# Editing a minibinder against Heyndrickxia coagulans catalase

Our target was catalase from Heyndrickxia coagulans.

Target sequence, possibly a single domain: MMLPDTRKVGVILGSQFNGPKVAAVVKGLQAAGVQPVIISDKAGDLKGTDGTVFEATETFLTSSSVLFDAIYAAGGQGSTPAFEKNAAQFIHEAFMHYKAIGATFDGVVFLEKANLLNQAGVVTGEDPRQFTEEFVKAIAADRHWDRRLI

Starting binder: SASAREIARTSRKIKRLEKEIERTIEKLKKARKRRRKAQYAREAKFLLREYDKALLRMKRLLEQ

Predicted starting complex, target first:
Amino acid sequence: MMLPDTRKVGVILGSQFNGPKVAAVVKGLQAAGVQPVIISDKAGDLKGTDGTVFEATETFLTSSSVLFDAIYAAGGQGSTPAFEKNAAQFIHEAFMHYKAIGATFDGVVFLEKANLLNQAGVVTGEDPRQFTEEFVKAIAADRHWDRRLI
Amino acid sequence: SASAREIARTSRKIKRLEKEIERTIEKLKKARKRRRKAQYAREAKFLLREYDKALLRMKRLLEQ
Repeated sequence: MMLPDTRKVGVILGSQFNGPKVAAVVKGLQAAGVQPVIISDKAGDLKGTDGTVFEATETFLTSSSVLFDAIYAAGGQGSTPAFEKNAAQFIHEAFMHYKAIGATFDGVVFLEKANLLNQAGVVTGEDPRQFTEEFVKAIAADRHWDRRLI
Repeated sequence: SASAREIARTSRKIKRLEKEIERTIEKLKKARKRRRKAQYAREAKFLLREYDKALLRMKRLLEQ
């Protein structure tokens, strides 16, 4: 039986990300039946601080947050000012469209700078398993219409 | 009810716009010539504005 389109999560990832944490979240999303898609400023391999590798198959130029059911700001410290601007705009667009937004580790900084913490459907957490469980619930709620747009 | 019908209509429009945007972005990615890339980029911008309007309409309907 062919189900409706698989839910997709746009994972905004920069170089020097927290390998163990991001890998745990990505695995948890996959186990929950959602498809993580890695988005960065350029396509290709991104290396975490521990040597973990993820391939970015989309860029800010080849993709839009409209294509995803949710956005996960996974962090990365090797980012340029241009990366930070593009990531912030990508996250803001998803927020304005009432979508679930998650962030962990140094990715939380994007939400803090944008004053998005404590908004409906915006999830953060220190523990990858607990964060993923909460984020999947936010994704399942689809759109968070009670959100106050800023 | 009229409100329920309007919510359903707006929901269908939102879903239709998402599919159109996705299709247009795919065309943009595949386009080789600068003129066609510009054409699809303009189309995507128009569709995104219509999408924003439809979402705003839905929010207002749900607030009634």

Every structure and outcome here was computed, and none was confirmed by experiment.

## 1. K29R + L55R

We began with K29R + L55R, and predicted binding worsened sharply. Binder Arg29 kept lysine's salt bridge to target Glu58 but lost Thr62. On the second helix, Leu55 had nestled against target His97, Arg143 and Trp145, whereas arginine met Met96 and His97. The binder moved, and its Tyr51 and Lys59 lost their hydrogen bonds. A long, charged side chain may have fitted poorly beside those target rings.

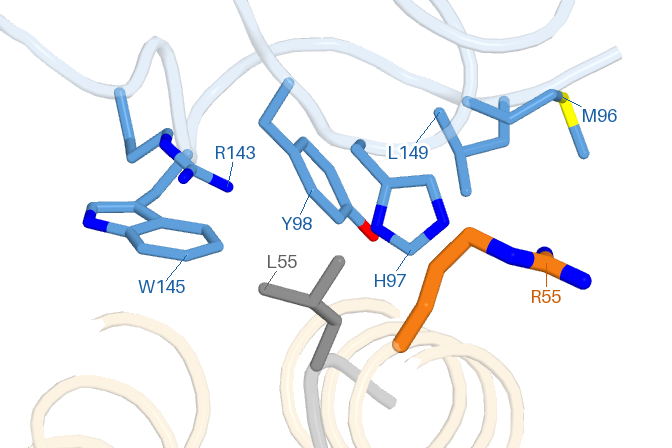
L55R near target His97, Arg143 and Trp145, with old side chains gray, new ones orange and target residues blue. Throughout, dashed lines are the polar contacts of just the one model drawn; only those that persist from model to model count as bonds in the text.

## 2. E18Q + M58F

E18Q + M58F appeared to compromise predicted binding severely. In the current lead, still our starting binder, Glu18 formed a salt bridge with target Arg143, and Met58 lay against target Trp145. Glutamine removed a charge, and phenylalanine put a rigid ring in place of a flexible chain. Either could have mattered, but the complex was too uncertain to show new contacts.

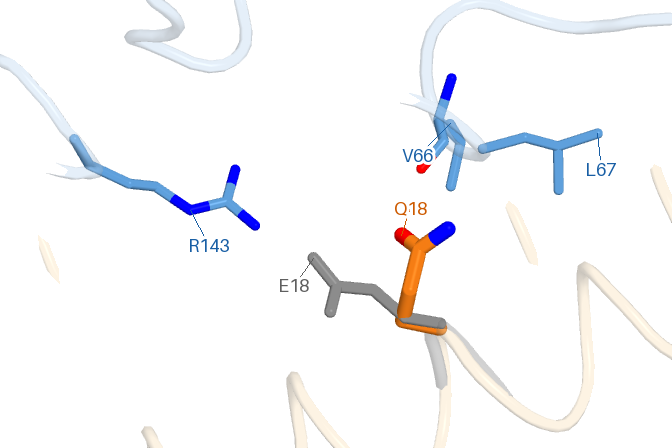
E18Q, overlaid on the earlier design's pose, near target Val66, Leu67 and Arg143.

## 3. L55A + L62F

With L55A + L62F, the complex was predicted to form less readily. Binder Ala55 reached only target His97, giving up Arg143 and Trp145, while Phe62 touched Trp145 as leucine had. The binder resettled, gaining salt bridges but placing its Lys15 near the like-charged target Arg143, and the Tyr51 and Lys59 hydrogen bonds disappeared again. Alanine was perhaps too small to hold this helix in place.

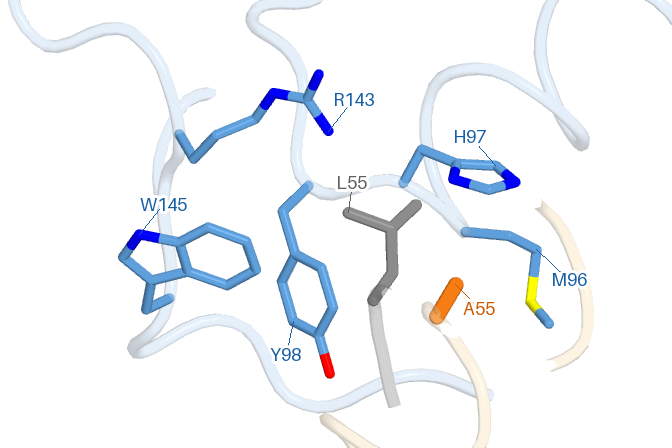
L55A among target His97, Arg143 and Trp145.

## 4. S11D + L55V

The S11D + L55V change seemed to help predicted binding. Binder position 11 had no lasting hold on the target before or after. Val55 kept target His97 and Trp145 and traded Arg143 for Tyr98, so a compact, branched hydrocarbon now sat among aromatic rings. That fit was a plausible explanation, although valine was never tested alone. Both edits went forward in the current lead.

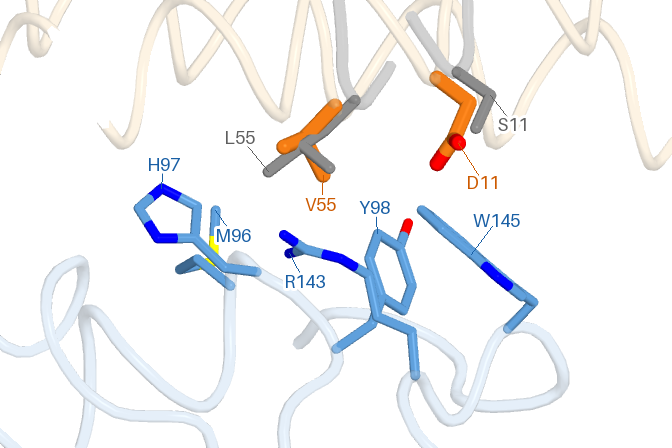
L55V and S11D, with target His97, Tyr98 and Trp145.

## 5. E18Q + L48V

E18Q + L48V was expected to weaken the complex. Binder Gln18 rested against target Val66 instead of pairing with Arg143. Leu48 had reached Val66 in the current lead, but the shorter valine found no regular partner, and binder Ile21 lost Val66 too. Thinner hydrophobic cover and the missing charge pair could both have contributed.

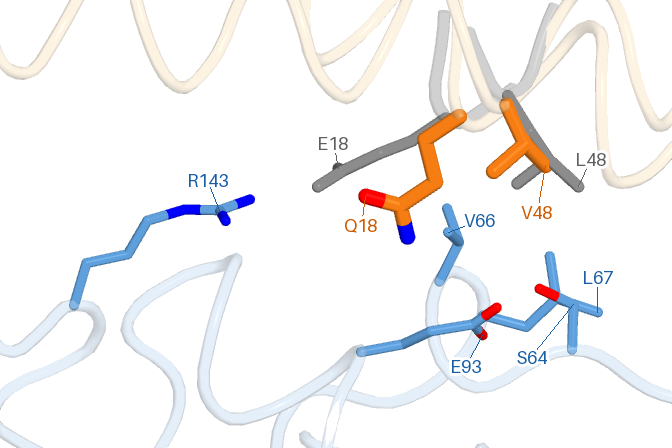
E18Q and L48V around target Val66, Glu93 and Arg143.

## 6. Y51Q + K59V

Against the current lead, Y51Q + K59V likely lost on binding, and by a wide margin. Binder Tyr51 had lain against target Val66 and His97 while hydrogen-bonding to Arg143; glutamine only grazed them. Val59 kept target Tyr98 but lost lysine's contact with Trp145, including the backbone hydrogen bond. Binder Val55 also slipped off His97. New contacts from the first helix apparently could not compensate.

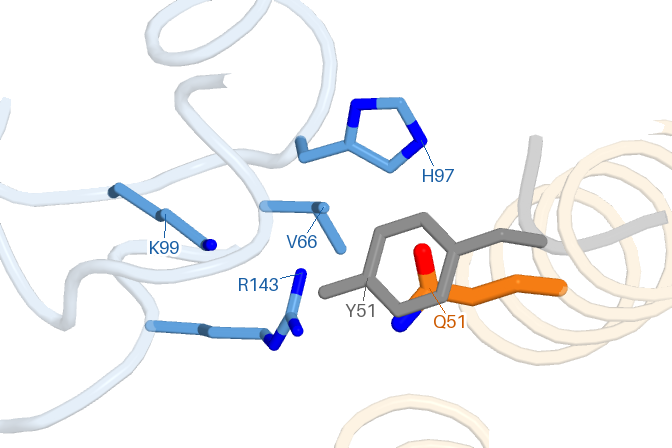
Y51Q beside target Val66, His97 and Arg143.

## 7. V55E + M58V

Next came V55E + M58V, and predicted binding fell steeply. Binder Val55 and Met58 had both leaned on target Trp145. No reliable arrangement emerged for this design, so we could only infer a cause: burying glutamate's charge among aromatic rings would be costly, and valine might lack methionine's reach.

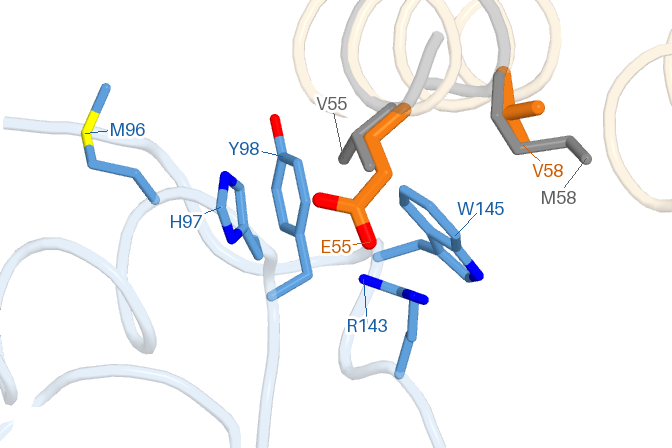
V55E and M58V, overlaid on the earlier design's pose, near target His97, Tyr98 and Trp145.

## 8. E18Q + I25A

E18Q + I25A appeared to reduce predicted binding. Without its salt bridge, binder position 18 merely brushed target Val66, Leu67 and Arg143. Ile25 had pressed against target Leu67, which alanine scarcely reached. Every design containing E18Q had now fared worse, but each had also altered a hydrophobic contact, so we could not separate the effects.

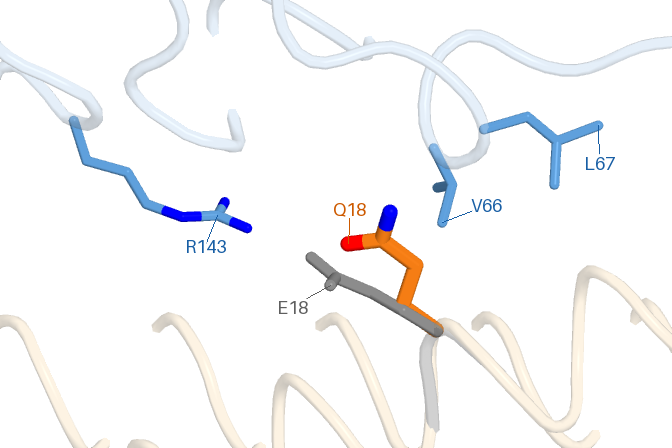
E18Q near target Val66, Leu67 and Arg143.

## 9. I25L + L28F + A41Q + E50Q

With I25L + L28F + A41Q + E50Q, the complex was predicted to form more readily. Binder Leu25 retained target Leu67 and added Ser63. Where Leu28 had lacked a regular partner, phenylalanine reached target Leu61 and Thr62. Binder Gln41 skimmed Leu61, Gln50 stayed out of the interface, and Glu18 picked up Val66.

Broader coverage of this target loop probably helped, though no single edit could claim the gain. All four entered the current lead.

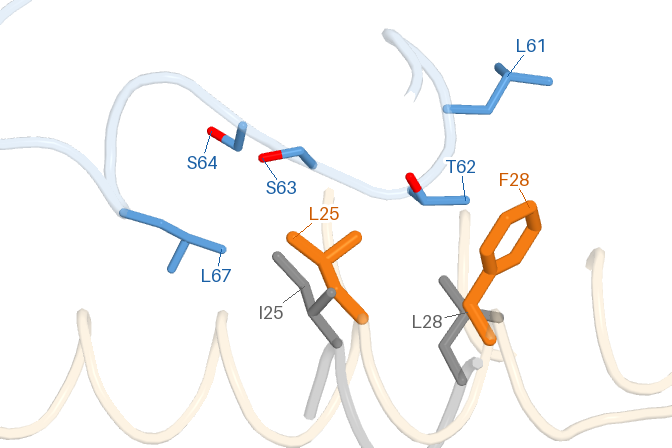
I25L and L28F along target Leu61, Thr62, Ser63 and Leu67.

## 10. A44H + D52T

The A44H + D52T change seemed to improve predicted binding. Binder Ala44 had made no persistent contact, but histidine lay against target Ser64 and hydrogen-bonded to it. Thr52 preserved aspartate's hydrogen bond to target His97 and added close packing, plausibly through its methyl group. Binder Leu25 also reached Ser64. Both new side chains could pair a polar contact with a snug fit, and both joined the current lead.

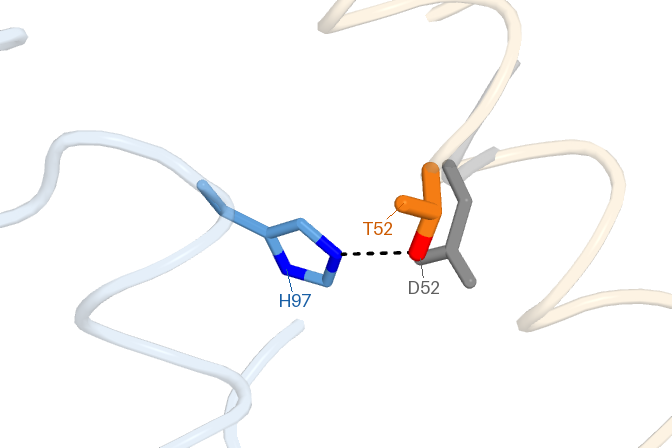
D52T beside target His97.

## 11. E22I + H44F

E22I + H44F was expected to leave binding about unchanged. Binder Ile22 touched target Leu67, as glutamate had. Phe44 stayed against target Ser64 without histidine's hydrogen bond. Elsewhere, binder Leu25 lost Ser64 and Glu18 lost its salt bridge to Arg143. Neither polar interaction therefore looked indispensable, although the greasier side chains may have offset their loss. We kept the current lead.

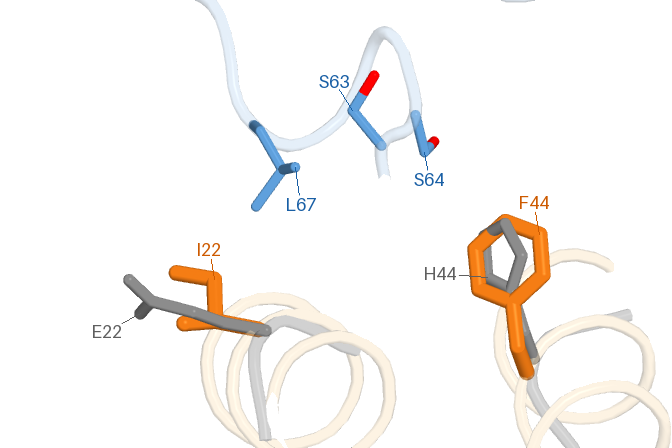
H44F and E22I near target Ser64 and Leu67.

## 12. Q41V + L48F + Y51R + V55K

Against the current lead, Q41V + L48F + Y51R + V55K likely lost heavily on binding. Binder Gln41 had skimmed target Leu61, Leu48 had by now settled against Glu93, and Tyr51 and Val55 had shared His97. The new complex could not be placed with confidence. Positive charges at binder positions 51 and 55, close to target Arg143, were reasonable suspects.

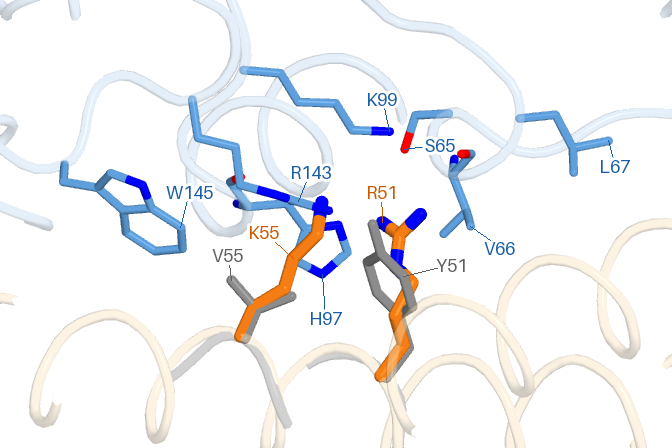
V55K and Y51R, overlaid on the earlier design's pose, near target His97, Arg143 and Trp145.

## 13. T52L + K59Y

For T52L + K59Y, predicted binding roughly held. Binder Leu52 gave up threonine's hydrogen bond and packing with target His97 and met Met96 instead. Tyr59 lay against target Tyr98 and Trp145, as lysine had, but lacked the backbone hydrogen bond. Nonpolar contact may have made up for the missing bonds. Neither edit was carried forward.

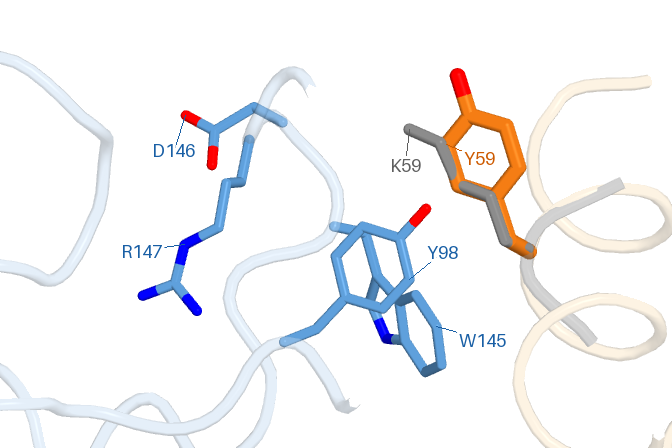
K59Y beside target Tyr98 and Trp145.

## 14. E20D + R35A + K53A + V55P

E20D + R35A + K53A + V55P appeared to damage predicted binding badly. Binder positions 20, 35 and 53 stayed clear of the target throughout. Pro55 kept target His97 and gained Met96, but lost Tyr98 and Trp145. The binder shifted, gaining salt bridges while its Leu25 left target Ser63 and Ser64 and its Phe28 left Leu61. Proline lacks the backbone hydrogen that a helix needs, so distortion was a plausible cause.

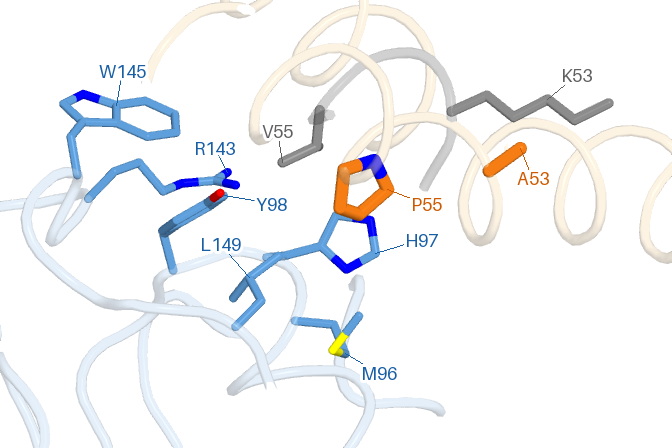
V55P and K53A, with target Met96, His97, Tyr98 and Trp145.

## 15. L48W + L62I

With L48W + L62I, the complex was predicted to form about as readily. Binder Trp48 extended leucine's contact with target Glu93 to Met96 and His97, and Ile62 remained against Trp145. Meanwhile, binder His44 lost its packing against Ser64. There was apparently room for a large ring, but the extra contact brought no net gain, and the current lead stayed.

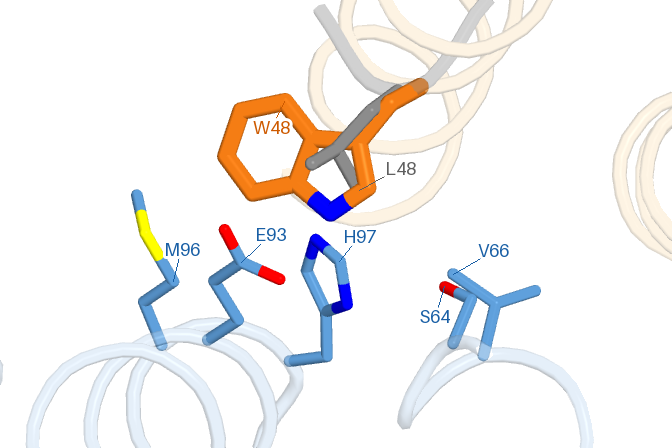
L48W near target Glu93, Met96 and His97.

## 16. E18R + F28Y + Y51E + L56I

The E18R + F28Y + Y51E + L56I change seemed to hurt predicted binding greatly, and it left no trustworthy complex to inspect. Binder Arg18 reversed the charge that had paired with target Arg143, and Glu51 removed the ring spanning Val66 and His97. Tyr28 added a hydroxyl to the ring that had covered target Leu61 and Thr62, while Leu56 had only brushed Tyr98 and Leu149. The first two looked the most disruptive chemically, but that remained an inference.

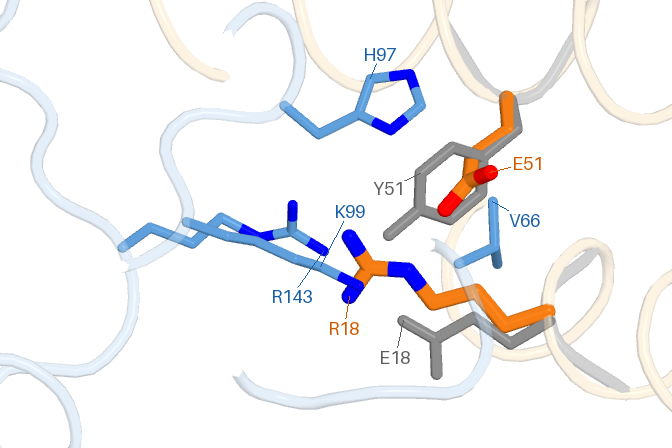
Y51E and E18R, overlaid on the earlier design's pose, near target Val66, His97 and Arg143.

## What the target asked of a binder

Design 10 was the best overall, carrying S11D + I25L + L28F + A41Q + A44H + E50Q + D52T + L55V. Its interface was modelled with confidence, and its predicted binding was far better than the starting binder's.

Final binder: SASAREIARTDRKIKRLEKEIERTLEKFKKARKRRRKAQYQREHKFLLRQYTKAVLRMKRLLEQ

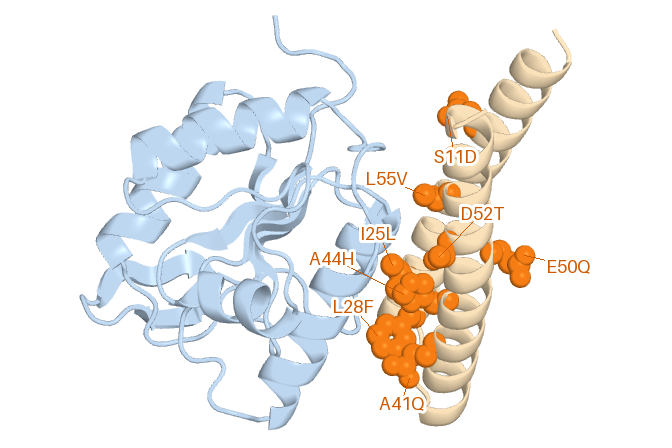
The whole final complex, with the target pale blue, the binder pale orange and side chains that differ from the start as orange spheres.

On the binder's second helix, the predictions favored a compact hydrophobic Val55 among target His97, Tyr98 and Trp145, with Met58, Lys59 and Leu62 also covering Trp145. They favored Tyr51, whose ring spanned target Val66 and His97 and whose hydrogen bond reached Arg143. His44 and Thr52 supplied close polar contacts to target Ser64 and His97.

On the first helix, they favored hydrophobic Ile21, Leu25 and Phe28 along the target stretch from Leu61 to Leu67, flanked by an acidic Glu18 facing Arg143 and a basic Lys29 facing Glu58. Larger or greasier residues at binder positions 22, 44, 48, 52 and 59 were tolerated in the pairs tried, without a predicted gain.

The predictions disfavored designs with a charge, alanine or proline at binder position 55, without Tyr51, with a replaced Glu18 or Met58, or with smaller side chains at 25 and 48. Since edits always came in groups, these preferences remained inferences. Overall, the predictions favored well-fitted coverage of the target's aromatic patch and its Leu61 to Leu67 stretch, which extra salt bridges did not replace.